The target is a BON domain-containing protein from Chloroflexota.

Target sequence: MTMFEKEIKLLVMAALRDNPDTCTQPIRVQVRGRNIMLSGLVANENVILEAIISVESVSEFLNVYSRLMVREAEATPAYRNMTATAAV

Starting antibody Fv, numbered sequentially along each chain: VH: QVQLKESGPGLVAPSQSLSITCTVSGFSLTLYRIHWVRQPPGKGLEWLGVIRASGTTYYNSALMSRLSINRDNSKSQVFLKLNSLQTDDTAIYYCARLPNAFNPGFAYWGQGTLVTVSA VL: DIQMTQSPASLSASVGETVTITCRASENIDKDLAWYQHKQGKSPQLLVYNADSLAEGVPSRFSGSGSGTQFSLKINSLQPEDFGSYYCQHDYNRETTFGGGTKLEIK

In silico complex, binder last:
């Protein structure tokens, strides 16, 4: 990772830390040139949109992509399957 | 299956505005950017612009004064508007979900819609 | 803006020949370059992404190479279905640009 990319990564991480909606979320940042990838499991879709907006605010020349996903926090697969079968 | 489909007016008069709708299915539009590309008859592919998941847009600098792109995630639709049409805006218009530096090597294009700008 | 200069603009070749198409970027775009095939009446099809990676289902006679500002698409043992137009495209910054295209015709 170049010095340019390291600087971009620091600025992007700072922007995410400055946003109340994203600062506590487990978001990973990958930088390749001017391309930024955001990844991780986050609480809701608003966090995804806020993260993208925050990173875009760092520079208009960045390409920001997301592989962020909303966490399925409501049930474990085993417990959920038993409950779903009984309810139906 | 990921699908995109353009729906446009076919024939439009000069000086009027073009509106094309891209309807997507097989993926959640909310998290994806959509590109618009056109091909004039006998010419190459011309990138028009992109709307990002955030709603942020970027346009081809040659067209940016006449062009707008909007999205409605609840309808799985993206809209292209091109104002002040000229005859050289005649083209096949595509919407696309293009590959990027981080994702698998898949591109998804609509079938294209022909728009003819003629008096 | 990053300009993409593609050459040649047109090319005539026979089945079985090997052809090379080149694309030059006006500034460093690392490996953020894709190649597309576009046939009349069809949507463009991705051939190569990240400069040198083949898209799924693309025959191995296609290969991409390059990084920085100089890129090539090579088609070995040209087949009848390979005739059509070819485009390079970058996705390095906020804008995307296509090369001017190469029309590949049967000789």
């Amino acid at each position: 990772m170049t010095m340019f990319e390291k600087e971009i990564k620091l600025l992007v991480m700072a922007a995410l830390r400055d946003n109340p909606d994203t600062c506590t979320q487990p978001i990973r940042v990958q930088v390749r040139g001017r391309n930024i990838m955001l990844s991780g499991l986050v609480a809701n879709e608003n966090v995804i949109l806020e993260a993208i907006i925050s990173v875009e605010s760092v520079s208009e020349f960045l390409n920001v992509y997301s592989r962020l996903m909303v966490r399925e926090a409501e049930a474990t697969p085993a417990y959920r399957n038993m409950t779903a079968t009984a309810a139906v | 299956q990921v699908q995109l489909k353009e729906s446009g007016p076919g024939l439009v008069a000069p000086s009027q505005s073009l509106s094309i709708t891209c309807t997507v299915s097989g993926f959640s539009l909310t998290l994806y950017r959509i590109h618009w590309v056109r091909q004039p008859p006998g010419k190459g592919l011309e990138w028009l612009g992109v709307i990002r998941a955030s709603g942020t847009t970027y346009y081809n600098s040659a067209l940016m004064s006449r062009l707008s792109i909007n999205r409605d995630n609840s309808k799985s639709q993206v809209f292209l508007k091109l104002n002040s049409l000229q005859t050289d805006d005649t083209a096949i218009y595509y919407c696309a979900r293009l590959p990027n530096a981080f994702n698998p090597g898949f591109a998804y294009w609509g079938q294209g819609t022909l728009v003819t700008v003629s008096a | 803006d990053i300009q993409m200069t593609q050459s040649p603009a047109s090319l005539s070749a026979s089945v079985g020949e090997t052809v090379t198409i080149t694309c030059r970027a006006s500034e460093n775009i690392d490996k953020d370059l894709a190649w597309y095939q576009h046939k009349q009446g069809k949507s463009p099809q991705l051939l190569v992404y990240n400069a040198d990676s083949l898209a799924e289902g693309v025959p191995s006679r296609f290969s991409g190479s390059g990084s920085g500002t100089q890129f090539s698409l090579k088609i070995n043992s040209l087949q009848p279905e390979d005739f059509g137009s070819y485009y390079c495209q970058h996705d390095y910054n906020r804008e995307t640009t296509f090369g001017g295209g190469t029309k590949l015709e049967i000789k």

Every structure and every statement about binding here comes from computation, not from experiment.

How does heavy-chain S54K + light-chain D30E compare with the starting design, the first reference?

Result: The variant underperforms in silico, and the reference stays. S54, in CDR-H2, hydrogen-bonds to E56 on the target's helix, while D30, in CDR-L1, only grazes target G33. Lysine could in principle pair with a glutamate, but it may be too long to replace a close serine contact. The variant has no reliable pose in which to check this.

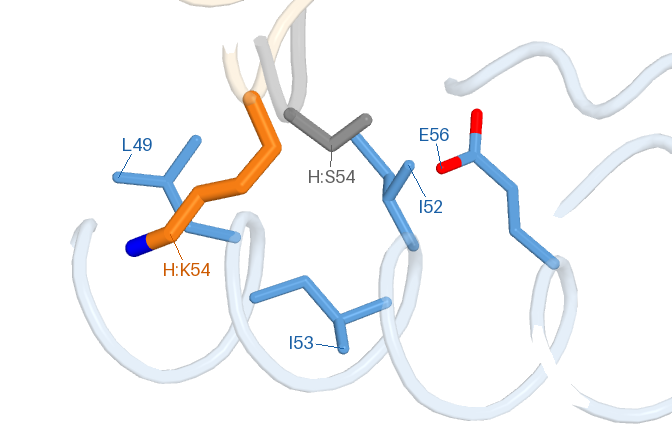
Heavy-chain S54K near target L49, I52, I53 and E56, with the old side chain gray, the new one orange and target residues blue. Here and below, any dashes link polar atoms that lie close in one sampled model; the text counts only contacts that most of the models share.

What does heavy-chain S28P + N103E do?

Result: This pair outperforms the reference in silico and replaces it. In CDR-H3, N103 only brushes target M37 and R67, whereas E103 forms a salt bridge with R67. The pose shifts: heavy-chain L31 leaves target I48 for R67 and M69, and CDR-H2 loses hydrogen bonds to target E56 and L62. Position 28 has no steady contact either way, so the new charge pair is the likelier cause, though proline could stiffen CDR-H1.

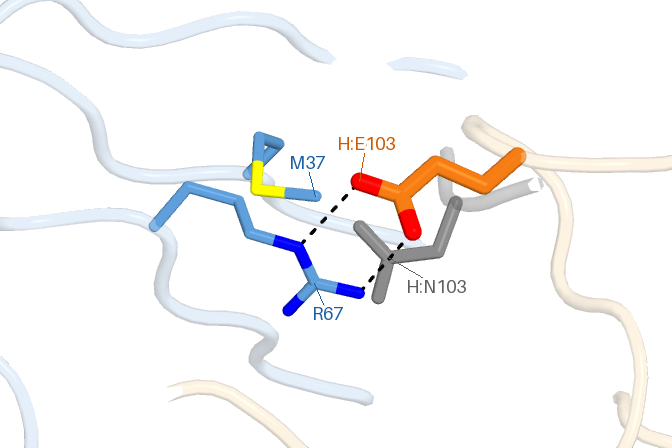
Heavy-chain N103E with target M37 and R67.

How does heavy-chain T56I + light-chain Y92K fare?

Result: It underperforms in silico by a wide margin, with no dependable pose, and is dropped. T56 has no steady target contact, but Y92, in CDR-L3, lies against target R34. Lysine would remove that ring and put a positive charge beside an arginine, a plausible but unisolated cause.

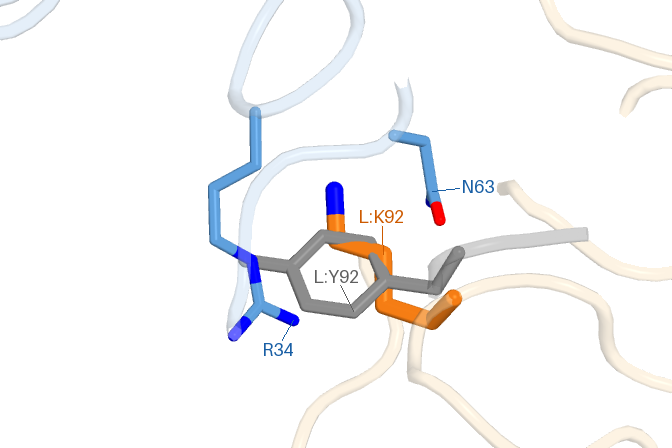
Light-chain Y92K with target R34 and N63.

What follows from heavy-chain A101V + light-chain D91W?

Result: The reference holds, as the variant underperforms in silico. A101 rests on target N35 and hydrogen-bonds through its backbone to R32. D91 hydrogen-bonds to target Y65 and, through its backbone, to N63. Both substitutions add bulk against the target's strands, and tryptophan removes the carboxylate. Crowding is possible, but the new pose is too uncertain to tell.

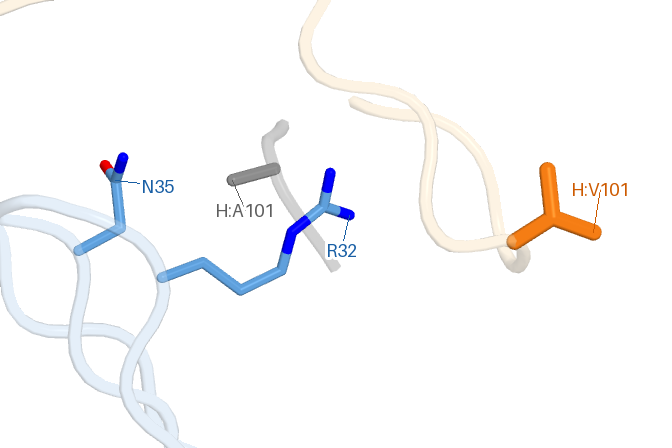
Heavy-chain A101V with target R32 and N35, the variant overlaid on the earlier pose.

What happens with light-chain Y92D + N93W?

Result: The variant underperforms heavily in silico and is set aside. In the reference, Y92 leans on target R34, and N93 lightly touches R34 and N63. Aspartate might complement the arginine, but the pair removes one ring and inserts a larger one next door in CDR-L3. No trustworthy pose emerges to show which change matters.

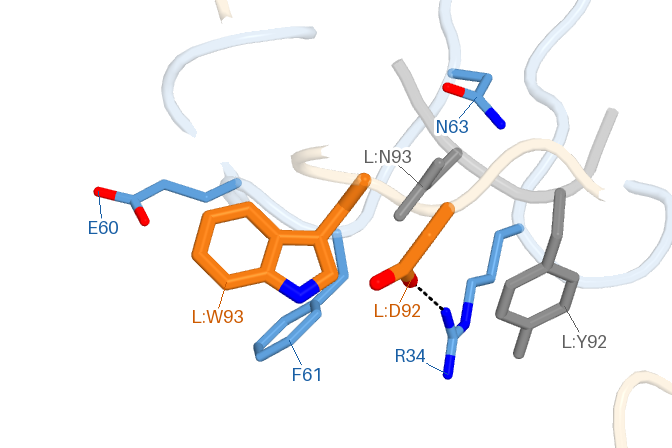
Light-chain Y92D + N93W with target R34, E60, F61 and N63.

How does heavy-chain Y58F + N100Q + light-chain Y92D compare?

Result: It roughly matches the reference in silico and is not kept. Y58 skims target E56, while F58 packs against E60. N100's contact with target Y65 gives way to a faint one between Q100 and N63, and D92 leaves target R34 to graze F61. In the shifted pose, new hydrogen bonds to target E56, E60 and F61 may offset heavy-chain L31's lost contacts with R67 and M69. Y92D can thus be tolerated, which casts suspicion on N93W in the previous variant.

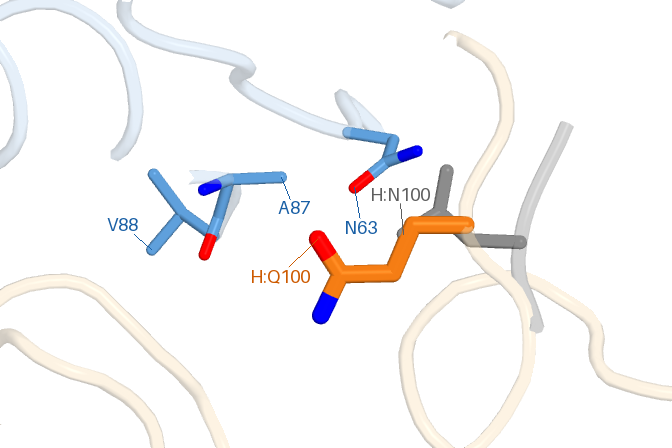
Heavy-chain N100Q with target N63, A87 and V88, the old binder overlaid on the new pose.

What is the effect of heavy-chain S54W + Y58R?

Result: The pair sharply underperforms in silico, leaving the reference in place. S54 sits against target I52, and Y58 barely reaches E56. Tryptophan is hydrophobic like the isoleucine, but may not fit so near the helix. Both variants with a large residue at 54 lack a reliable pose, hinting at limited room, although each carries a second substitution.

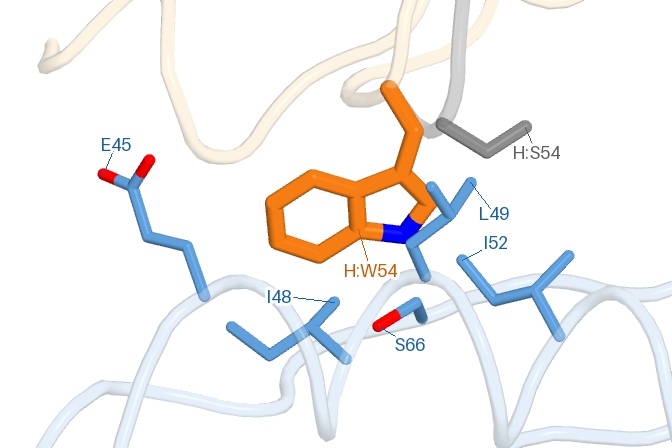
Heavy-chain S54W with target E45, I48, L49, I52 and S66, the variant overlaid on the earlier pose.

Where does heavy-chain R33G + light-chain Y92F land?

Result: It underperforms in silico, falling far below the reference, which stays. R33, in CDR-H1, hydrogen-bonds to target N63 and the V64 backbone and lies against Y65. Glycine has no side chain for any of this, whereas F92 keeps the ring that Y92 sets against target R34. Losing the arginine is the likelier cause, though the variant's pose is unresolved.

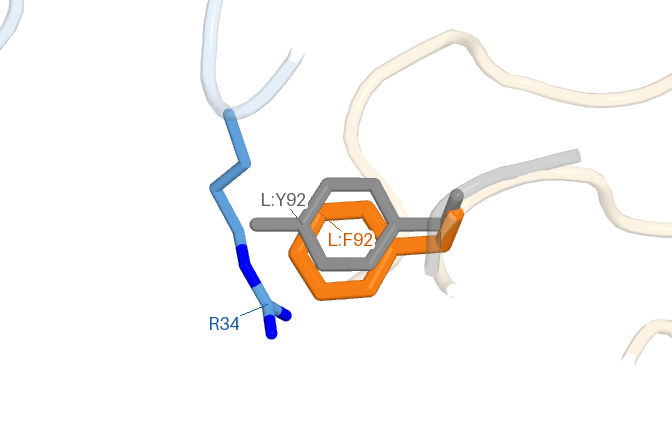
Light-chain Y92F with target R34, the variant overlaid on the earlier pose.

What comes of heavy-chain I34L + light-chain D32E?

Result: The variant is about level in silico, so the reference is retained. Heavy-chain position 34 makes no steady contact with either side chain. In CDR-L1, E32 preserves D32's hydrogen bond to target N35, suggesting that either acid can reach. The pose shifts, and heavy-chain L31 trades target R67 and M69 for E45, I48 and L49.

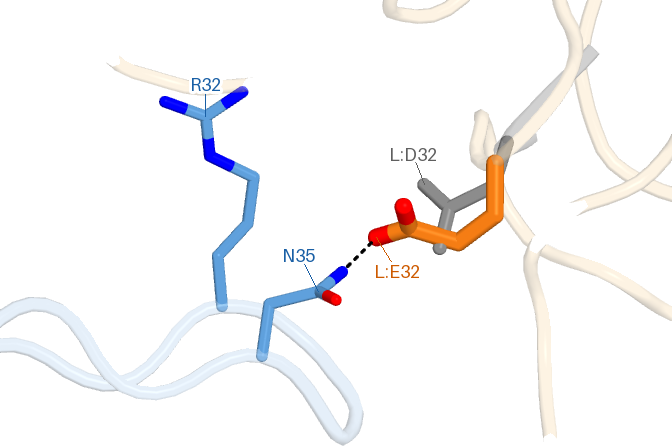
Light-chain D32E with target R32 and N35.

How does heavy-chain L98E + P104N + light-chain N50Y perform?

Result: It outperforms the reference in silico by a large margin and takes its place. In CDR-L2, N50 hardly touches target R32, but Y50 packs against it, and aromatic rings suit arginine's flat, charged end. E98 and N104 graze target Y65, where their predecessors had no steady contact, and may reshape CDR-H3.

The pose moves too, bringing heavy-chain T30 onto target L49 and taking L31 from target R67 and M69 to E45 and I48. A similar L31 move brought no gain in the previous variant, so it is probably not the whole explanation. The credit belongs to the three substitutions together.

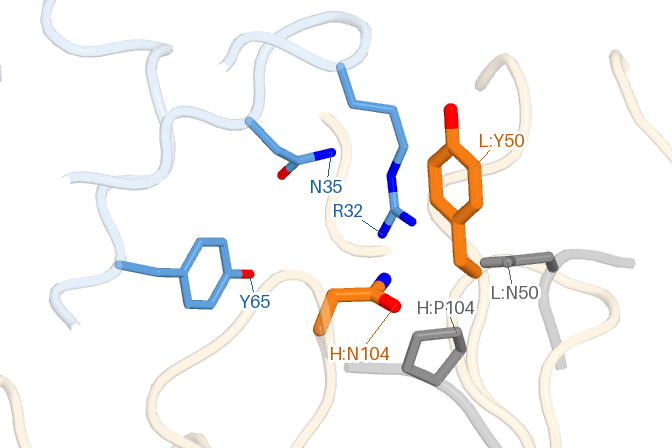
Light-chain N50Y and heavy-chain P104N with target R32, N35 and Y65.

What does heavy-chain T30K + light-chain E95S change?

Result: The variant outperforms in silico and becomes the reference. T30 rests on target L49, whereas the longer, positive K30 lies along E45 and forms a salt bridge with it. Heavy-chain Y58 also gains a hydrogen bond to target E60. Position 95 has no steady contact before or after, so the lysine offers the more direct explanation, though removing a negative charge may also help.

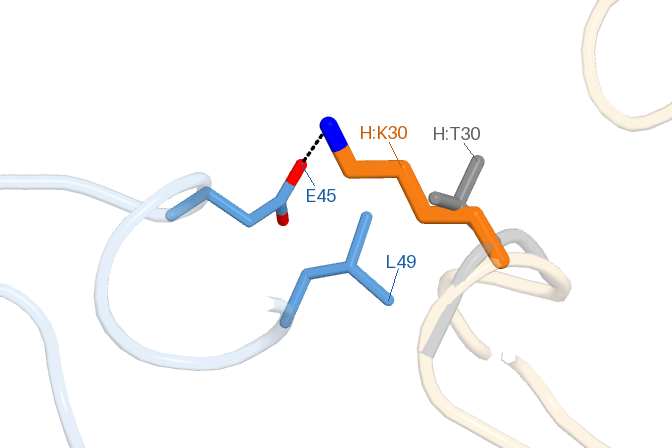
Heavy-chain T30K with target E45 and L49.

How does heavy-chain F102D + light-chain Y50V + N93F measure up?

Result: This combination underperforms severely in silico and is discarded. F102 spreads across target Q30, V31, R32, N35, I36 and M37. D102 keeps the backbone hydrogen bond to target R32 and adds a salt bridge there, but packs only against M37 and Y65. V50 still touches target R32, and position 93 moves from target F61 to L62 and N63. The hydrogen bond from heavy-chain Y58 to target E60 disappears. The new contacts apparently cannot make up for the rings lost at 102 and 50.

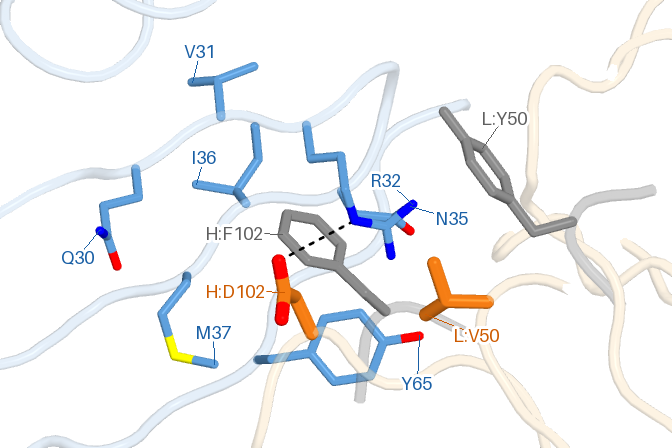
Heavy-chain F102D and light-chain Y50V with target Q30, V31, R32, N35, I36, M37 and Y65.

What about heavy-chain K30S + R52W?

Result: The variant strongly underperforms in silico, and the reference stands. S30 gives up the salt bridge to target E45 and only brushes L49. W52 packs against target E56 and E60 but lacks R52's hydrogen bonds to the E60 and L62 backbone. Heavy-chain R33 exchanges its bond to target V64 for E56 and N63. Removing two positive charges from this acidic region probably costs more than the rearrangement recovers.

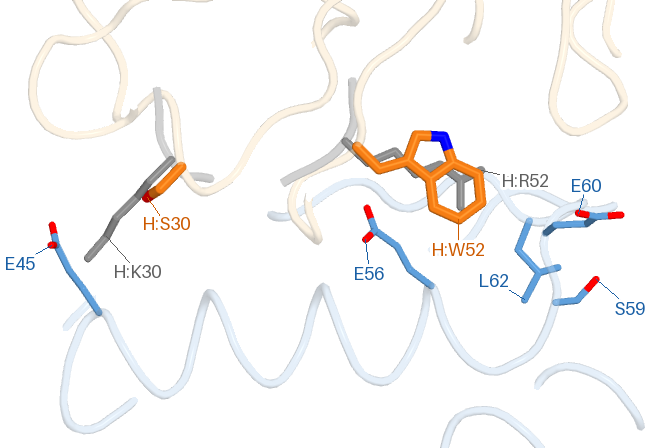
Heavy-chain K30S + R52W with target E45, E56, S59, E60 and L62.

How does heavy-chain A101G + light-chain D32E + Y50N turn out?

Result: It underperforms greatly in silico and is not adopted. A101 now packs against target R67, which G101 only grazes, along with M37 and Y65. N50 nearly loses contact with target R32, and heavy-chain Y58 loses its bond to E60. E32 still bonds to target N35, as in the earlier neutral variant, so suspicion falls on the missing tyrosine and the flexible glycine.

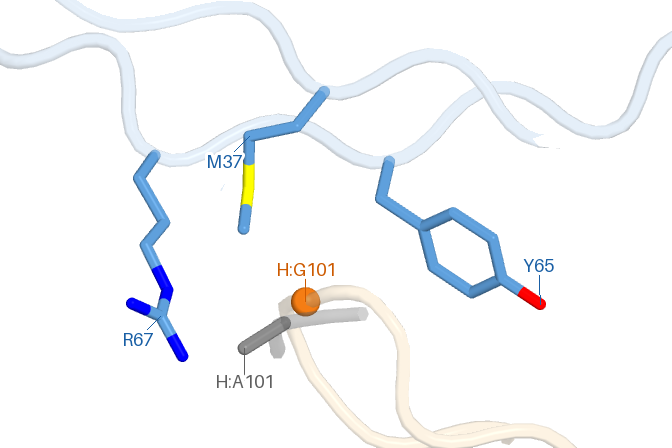
Heavy-chain A101G with target M37, Y65 and R67.

What does heavy-chain F102E do alone?

Result: On its own, it underperforms in silico by a wide margin, and F102 stays. Glutamate retains the backbone hydrogen bond to target R32, but the ring's broad packing shrinks to M37 alone. Heavy-chain R33 also loses its bond to target V64. Together with the F102D variant, this suggests that the site needs a broad nonpolar surface more than a countercharge for target R32.

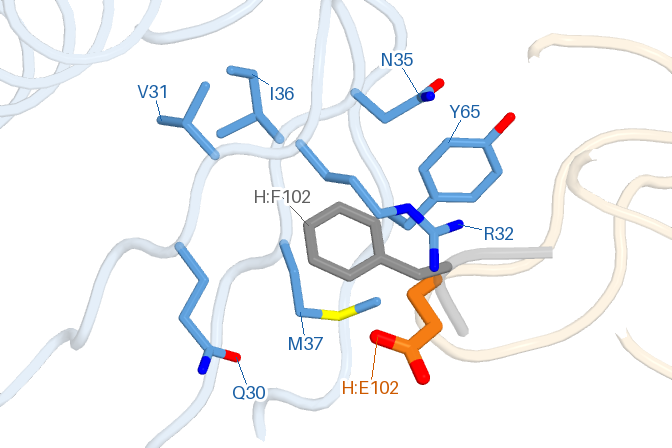
Heavy-chain F102E with target Q30, V31, R32, N35, I36, M37 and Y65.

How does heavy-chain A53V fare?

Result: Valine outperforms alanine in silico, making this the new reference. A53 barely reaches target L49 and I52, while V53 packs against I52 and hydrogen-bonds through its backbone to E56. Heavy-chain L31 also gains contact with target I52, and S54 bonds to E56 through both backbone and side chain. Two extra methyl groups appear to seat CDR-H2 more snugly on the helix.

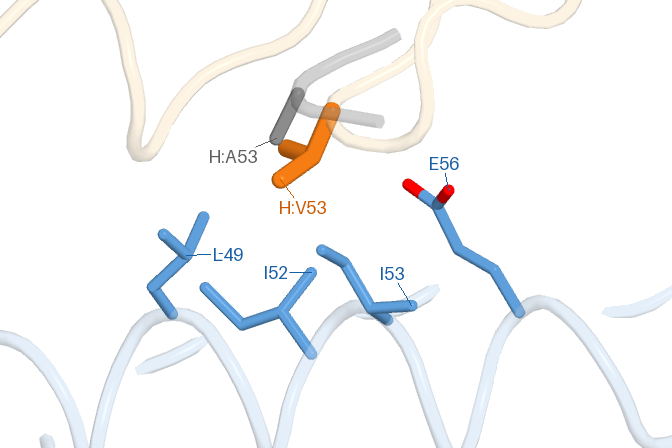
Heavy-chain A53V with target L49, I52, I53 and E56.

What is the effect of heavy-chain A101N?

Result: The two designs are about even in silico, and A101 is kept. In this reference, alanine only skims target M37, Y65 and R67. Asparagine packs against R67, and heavy-chain R52 gains a salt bridge with target E56. These contacts do not explain why the outcome is unchanged.

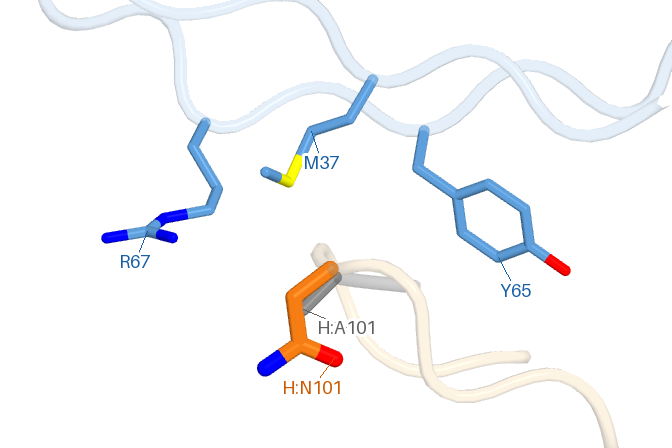
Heavy-chain A101N with target M37, Y65 and R67.

The best design overall carries heavy-chain S28P + T30K + A53V + L98E + N103E + P104N and light-chain N50Y + E95S. It far outperforms the start in silico, with a confidently predicted interface.

Final sequence: VH: QVQLKESGPGLVAPSQSLSITCTVSGFPLKLYRIHWVRQPPGKGLEWLGVIRVSGTTYYNSALMSRLSINRDNSKSQVFLKLNSLQTDDTAIYYCAREPNAFENGFAYWGQGTLVTVSA VL: DIQMTQSPASLSASVGETVTITCRASENIDKDLAWYQHKQGKSPQLLVYYADSLAEGVPSRFSGSGSGTQFSLKINSLQPEDFGSYYCQHDYNRSTTFGGGTKLEIK

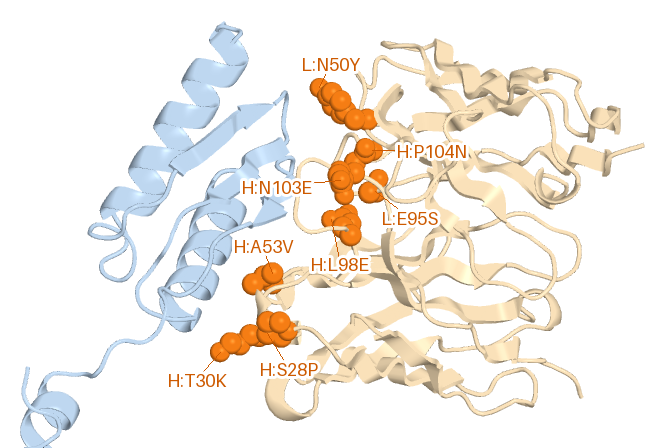
The final complex, with the target pale blue, the binder pale orange and side chains that differ from the start as orange spheres.

On the target's strands, the predictions favor aromatic cover: heavy-chain F102 across Q30 to R32 and N35 to M37, and light-chain Y50 against R32. Nearby, an acid at light-chain 32 and light-chain Y92 engage target R34, with the acid also bonding to N35. Heavy-chain R33 and light-chain D91 hydrogen-bond to target V64 and N63, respectively.

On the helix, they favor moderate hydrophobic side chains, heavy-chain L31 and V53, against the target's I48, L49 and I52 patch, and a small polar residue at heavy-chain 54 for target E56. Positive residues suit the acidic surroundings, with heavy-chain K30 at target E45, heavy-chain R52 at E56 and the adjoining loop, and light-chain R94 at E60. Heavy-chain E103 arrives with a gain, but its salt bridge to target R67 is not among the final contacts.

The clearest thing to avoid is an acid in place of heavy-chain F102. On evidence from combined substitutions, the predictions also disfavor removing heavy-chain K30, R33 or R52, shrinking light-chain Y50, and placing large side chains at heavy-chain 54 or light-chain 91 and 93.